Engineer: The binder covers a surface of helices and loops near the N-terminus of its target, a carboxymuconolactone decarboxylase family protein from Solirubrobacter. It is an antibody Fv, with each chain numbered sequentially.

Target: MNEQLFERGIEIREKMWGPAGARDKVEAATPFSRPLEDLVTVYCFGETWGREQELSHDIRSMLTIGMLIALGRSHEIRVHVQGALANGVTIEQIREVLLHSAIYCGIPAAVDAFRNAEAVLTELGEL

Starting design: VH: EVQLQQSGTVLARPGTSVKMSCKASGYTFTEYFMHWVKQRPGQGLEWIGSIYLENGQTNYKQKFKGKAKLTAVTSASTAYMEVNSLTNEDSAVYYCTRNDSVAATDYWGQGTLVTVSA VL: DIQMTQTTSSLSASLGDRVTIGCRASQDIRFFLNWYQQKPDGAVRLLIYYASKLASGVPSRFSGSGSGTHFSLTISNLEQEDIGTYFCHQRYTIPSTFGSGTKLEIK

Modelled complex:
């Protein structure tokens, strides 16, 4: 496992979700779940999100939300709406991503996405 | 500037409970886990468990489930640990500690000494 | 649980010496190994994280090495302030676990 990529992944996770969503969360992994936490930290965040010169984090956040809507991942939609705000995505941009999803993912998926986005934005005091 | 200030020495009798505190300052209390560690006299350190202070989520080492209870009062920036059914084996110094994020450091309280005797 | 073993319980050395303290994990913990110093008054300080990275404010005479199951802490040019007990700590999985400690005394 690449230590530099691990640290980069922790930095990106901390930016998006704070310390508790970063190092503390990884270190709370059980023996069963730790390999997944390592994979996410190193390869998802360190390697892929670490390519910000090629595609900035705000754009990656919007792309990620779109894919999660298509997969119907309600919890992960809430997680990444929060992360998107931390990456400088505006509430208006989030709404446009959700509206766009109605066309390409279908109305039921978009309704679920709006419900989840509104819930987390309200919880964060942004609406 | 991060400080963890723990409550004072406790002399307790077997079979009773003790509740100790860890007051945090110098950082956003709810953004971090708080960890608790036990050290018996002349012995090593033993992790007890952790609490995520925003929502109260806990993790415990198996031997401490039902023995130790971790709580927090976020408005007071204070974490608590209660140890029940005290025996001589519970005589120890108990530390609270906050994990480092990317800052390359940890923060430890000064410890709370608990002595259990008849 | 992952057991952490420090076979040397105490060590006596002279000022200016180079000392090495070993730590072994019962299974692979990658590089997720910390070293802590506990002063005689009970104060605990992080020295090394990720097996080899120096924590903030720690003198460069401290160094760590190893990965997997075999780790060491080296103190070069030993100073009076280095008196204390040194613990390794795995933070790979819960429950996190400590070694039994190595007490360092200066002759």

What meets what?

Analyst: The heavy chain lies over target Pro19, Ala20 and Asp24. The light chain covers target Met1, Glu3 and Phe6, and its CDR3 follows the stretch from Glu27 to Arg34. All the structures, and every gain, loss or tie, are computed estimates rather than measurements.

Engineer: What does light T93V do?

Analyst: Predicted affinity is higher, so the change stays. Valine rests against target Thr30, Pro31 and Arg34, just as threonine does. Swapping a hydroxyl for a methyl plausibly suits the nonpolar ring of Pro31. The gain comes even though heavy Asp100 loses a backbone hydrogen bond to target Arg23.

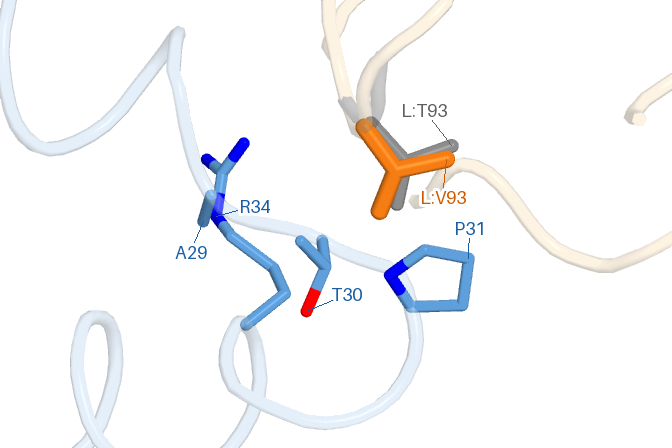
Light T93V beside target Thr30, Pro31 and Arg34, with the old side chain gray, the new one orange and target residues blue. In every panel, a dashed line is a polar contact in that particular model; the text counts only contacts that most of the models share.

Engineer: And light F31I, in CDR1?

Analyst: It comes out behind the best design so far in the prediction. Phenylalanine lies against target Met1 and Glu3, while the isoleucine variant has no reliable placement. A flat ring may fit here better than a branched chain.

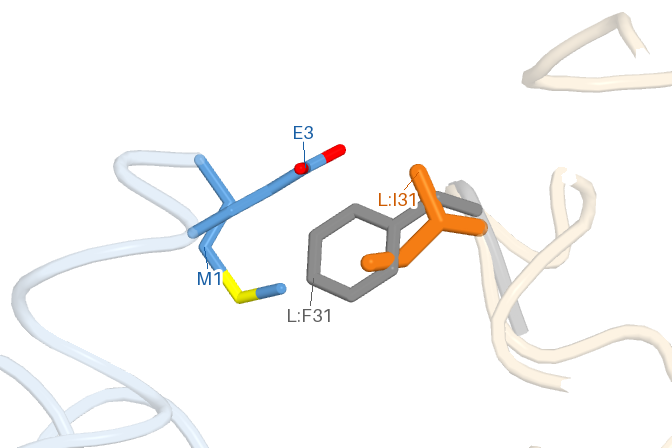
Light F31I with target Met1 and Glu3.

Engineer: What about heavy Y32D?

Analyst: It underperforms badly in silico. Tyrosine leans on target Pro19, and with aspartate the complex cannot be modelled with confidence. Aromatic rings pair well with proline, and a small charged group is probably a poor substitute.

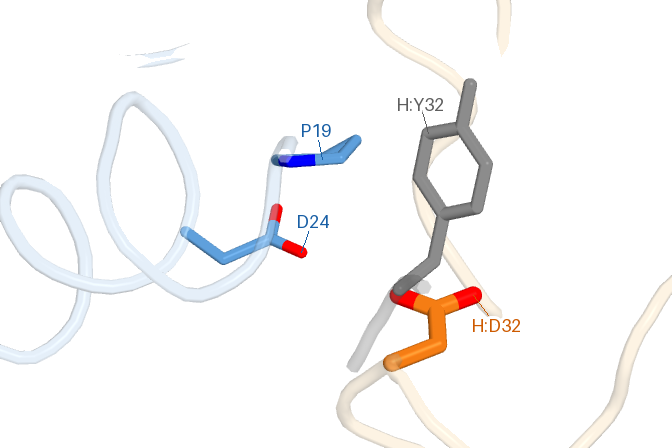
Heavy Y32D with target Pro19 and Asp24.

Engineer: How do heavy E31D and heavy D100S fare together?

Analyst: The variant is predicted to bind more tightly, and both changes carry forward. Heavy Asp31 keeps glutamate's contact with target Pro19 and its main-chain hydrogen bond to Ala20. Heavy Asp100 has no steady partner, whereas serine makes a backbone hydrogen bond to target Arg23. Heavy Ser101 trades packing against Arg23 for a similar bond, and heavy Asn99 gains a hydrogen bond to target Asp24. Shedding a negative charge may help on this acidic surface, but neither change can be credited alone.

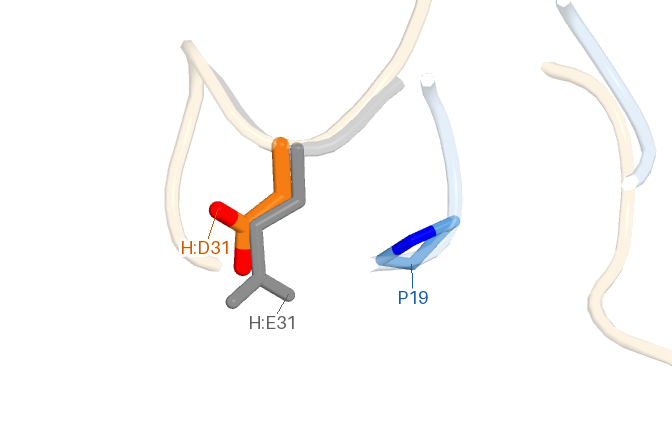
Heavy E31D with target Pro19.

Engineer: What happens with heavy V102P and light V93T?

Analyst: Predicted affinity is about level, so the best design so far stands. Heavy Val102 sits against target Ile10 and Glu11, while proline only grazes Arg23, and heavy Ser101 loses its bond to that arginine. Light Thr93 keeps valine's neighbours. The contacts don't explain why these losses cost so little.

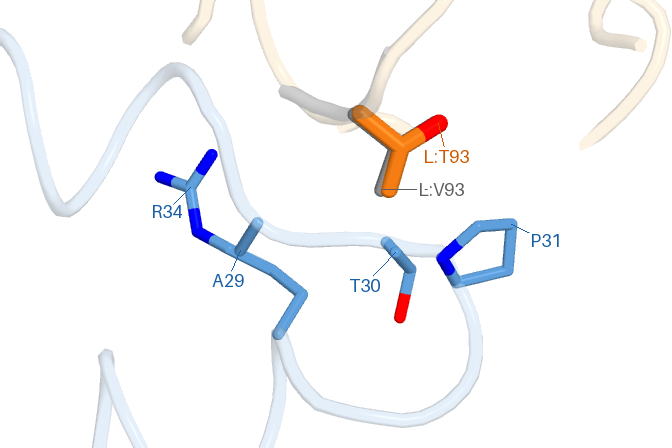
Light V93T with target Ala29, Thr30, Pro31 and Arg34.

Engineer: And light V93T paired with heavy A103G?

Analyst: That variant falls far behind in the prediction, with no dependable binding geometry. Before the changes, light Val93 covers target Thr30, Pro31 and Arg34, and heavy Ala103 just brushes Arg23. Threonine is compatible with docking in other variants, so glycine may be loosening heavy CDR3, though its effect is not isolated.

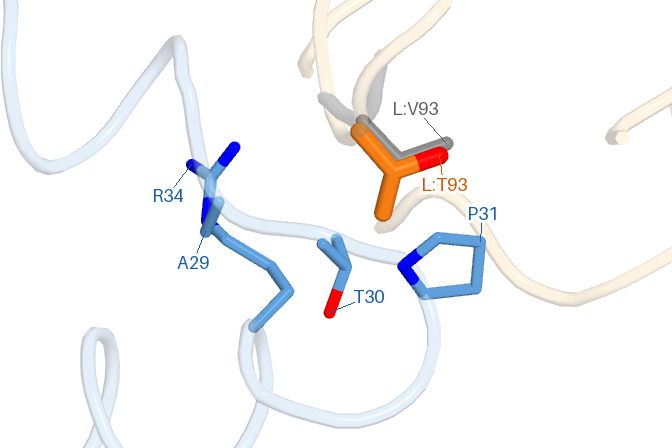
Light V93T with target Thr30, Pro31 and Arg34.

Engineer: What does heavy Y32E give?

Analyst: It is predicted to bind much more weakly. Tyrosine's ring on target Pro19 is gone, and the placement becomes uncertain. Glutamate's extra length does not rescue the aspartate result, which suggests that a carboxylate is a poor replacement for this nonpolar contact.

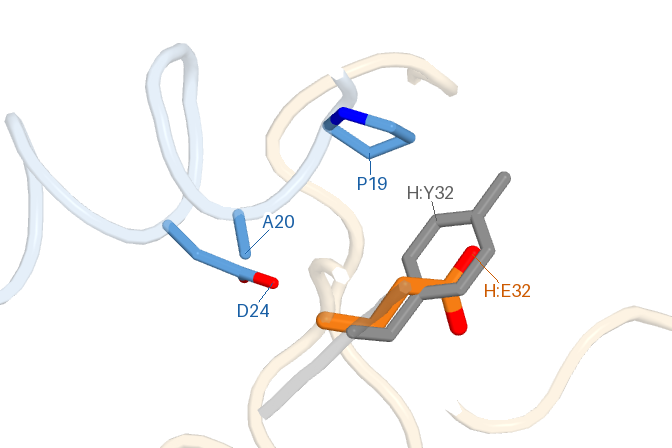
Heavy Y32E, with the variant laid onto the earlier design's pose, near target Pro19, Ala20 and Asp24.

Engineer: How about light V93T with light I94A?

Analyst: Predicted affinity is far lower, and no trustworthy pose emerges. Light Ile94 normally nestles against target Ala28 and Thr30, with a main-chain hydrogen bond to Ala29. Alanine could still make that bond but offers much less surface. Trimming it while making position 93 more polar probably weakens the hold on this target loop.

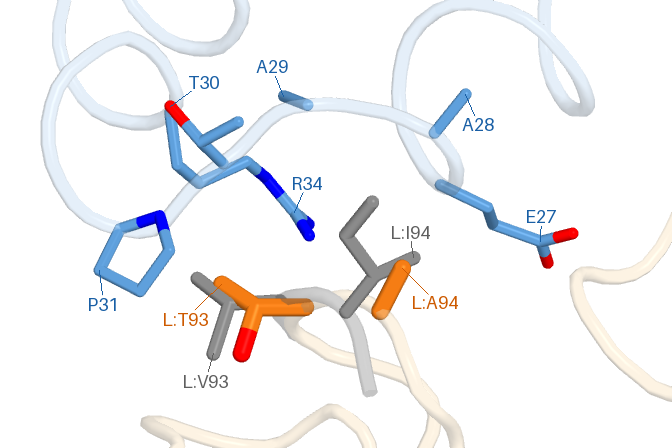
Light V93T and I94A along target Glu27 to Pro31 and Arg34.

Engineer: What comes of light Y50I, in CDR2?

Analyst: It outperforms the best design so far in silico and is kept. Tyrosine contacts target Glu3, Phe6 and Glu7 and hydrogen-bonds to Glu7 and Arg23, while isoleucine touches only Glu3 and Glu7. Heavy Ser100 and Ser101 also lose their bonds to Arg23, and light Lys53 no longer rests against Glu3.

In exchange, heavy His35 hydrogen-bonds to target Asp24, and heavy Val102 settles against target Glu14 with a backbone hydrogen bond. The smaller side chain may let the heavy chain seat better, so a residue with many contacts can still be worth replacing.

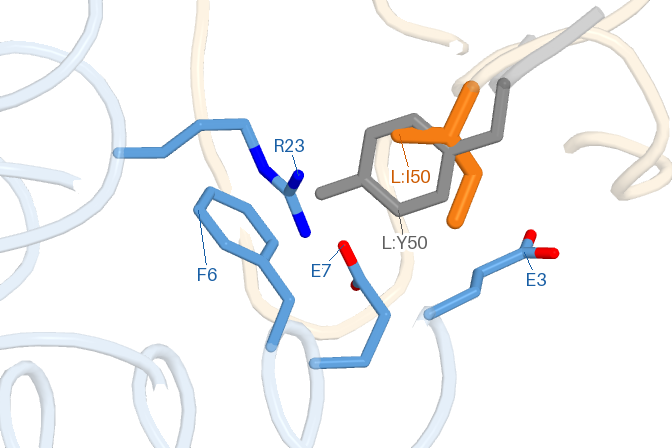
Light Y50I with target Glu3, Phe6, Glu7 and Arg23.

Engineer: And light F31Y?

Analyst: Predicted affinity is lower. Phenylalanine here reaches target Met1, Glu3 and Phe6, but tyrosine retains only Glu3. A new salt bridge from light Arg30 to target Asp38 does not make up the difference. Together with the isoleucine result, this suggests a site that prefers a ring without a polar tip.

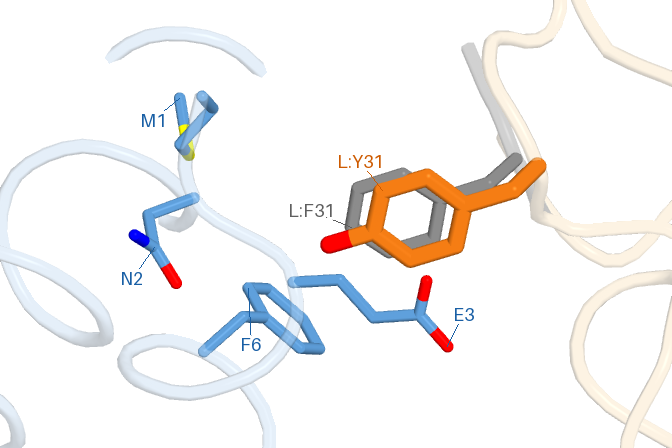
Light F31Y with target Met1, Asn2, Glu3 and Phe6.

Engineer: What do light F32I and light S96H do together?

Analyst: They come out ahead in the prediction, and both are retained. Light Phe32 touches target Met1, Phe6 and Arg34, while isoleucine keeps just Phe6. Light Ser96 has no lasting contact, but histidine reaches target Glu27, lying against it and hydrogen-bonding to its backbone.

Elsewhere, heavy Phe33 gains target Ala28, heavy Ser101 gains Pro19, and light Tyr92 hydrogen-bonds to Asp38. Heavy His35 loses its bond to Asp24. This variant alone cannot apportion the benefit.

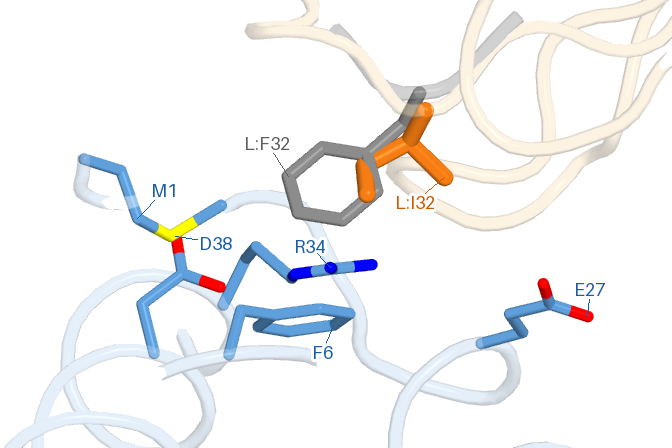
Light F32I with target Met1, Phe6, Glu27, Arg34 and Asp38.

Engineer: What about light H96S by itself?

Analyst: It is predicted to bind more weakly, so histidine stays. Serine gives up the contact with target Glu27, and the heavy chain's new contacts with Ala28 and Pro19 go too, although heavy His35 regains Asp24. This isolates histidine as helpful alongside light Ile32, probably because it spans a gap that serine cannot.

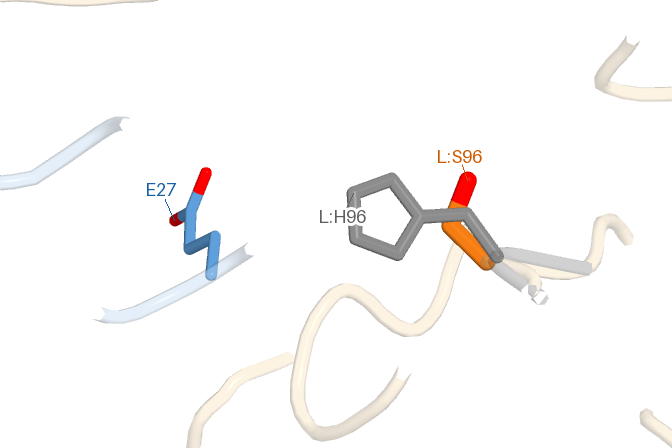
Light H96S with target Glu27.

Engineer: And heavy F33P with light R91M?

Analyst: The pair underperforms by a wide margin in silico and leaves the docking unresolved. Heavy Phe33 covers target Ala20, Asp24 and Ala28, with a backbone hydrogen bond to Asp24. Light Arg91 forms a salt bridge with target Glu27 and a backbone hydrogen bond to Arg34. Proline lacks both an aromatic ring and a backbone NH, and methionine has no charge, so either change could be responsible.

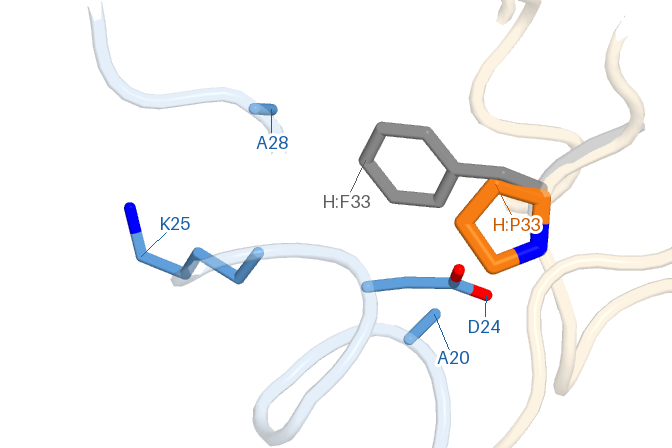
Heavy F33P, with the variant laid onto the earlier design's pose, near target Ala20, Asp24, Lys25 and Ala28.

Engineer: How do heavy Y32V and light Y49F fare?

Analyst: They come out behind in the prediction. Unlike the acids, valine keeps contact with target Pro19. Light Tyr49, a framework residue, skims target Glu7 and Arg23, and phenylalanine skims only Arg23. Heavy Phe33, Ser101 and Val102 lose target Ala28, Pro19 and Glu11, respectively. The smaller valine may support the heavy loops less well, but the two changes cannot be separated.

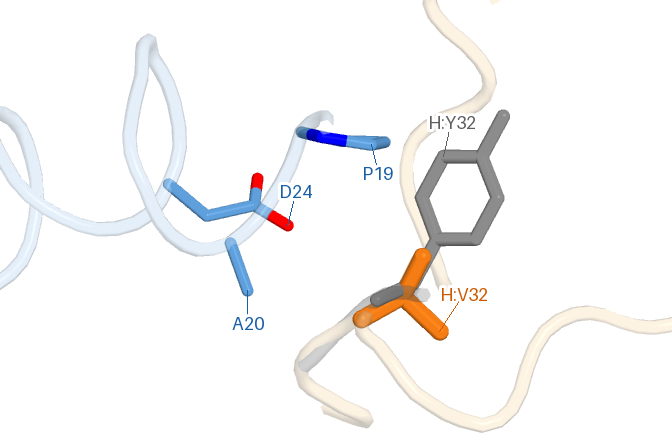
Heavy Y32V with target Pro19, Ala20 and Asp24.

Engineer: Which design is best overall?

Analyst: The one carrying heavy E31D and D100S with light F32I, Y50I, T93V and S96H. Its predicted affinity is far higher than the starting design's, and its interface is confidently modelled.

Final design: VH: EVQLQQSGTVLARPGTSVKMSCKASGYTFTDYFMHWVKQRPGQGLEWIGSIYLENGQTNYKQKFKGKAKLTAVTSASTAYMEVNSLTNEDSAVYYCTRNSSVAATDYWGQGTLVTVSA VL: DIQMTQTTSSLSASLGDRVTIGCRASQDIRFILNWYQQKPDGAVRLLIYIASKLASGVPSRFSGSGSGTHFSLTISNLEQEDIGTYFCHQRYVIPHTFGSGTKLEIK

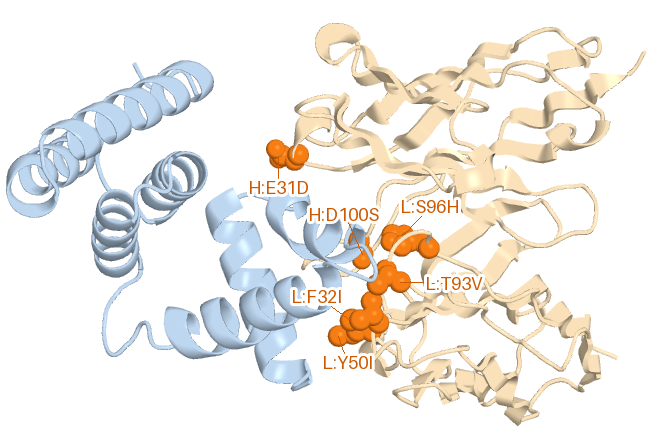
The whole final complex, with the target pale blue, the binder pale orange and side chains that differ from the start as orange spheres.

Engineer: So what does this target want from a binder?

Analyst: The predictions favor aromatic cover at two places: heavy Tyr32 on target Pro19, and light Phe31 over target Met1 and Phe6. They favor nonpolar branched side chains at light 50, beside target Glu3 and Glu7, and at light 93, beside Pro31. Light 96 does better with histidine, which reaches target Glu27.

Heavy Phe33, heavy Ala103, light Arg91 and light Ile94 look worth keeping, though each is changed only in a pair. The heavy changes at 31 and 100 are supported only together, and light Ile32 has no separate evidence.

The predictions argue against acids at heavy 32, and against isoleucine or tyrosine at light 31. They also discourage judging a change by its own contacts alone, since it can shift the fit of the other chain.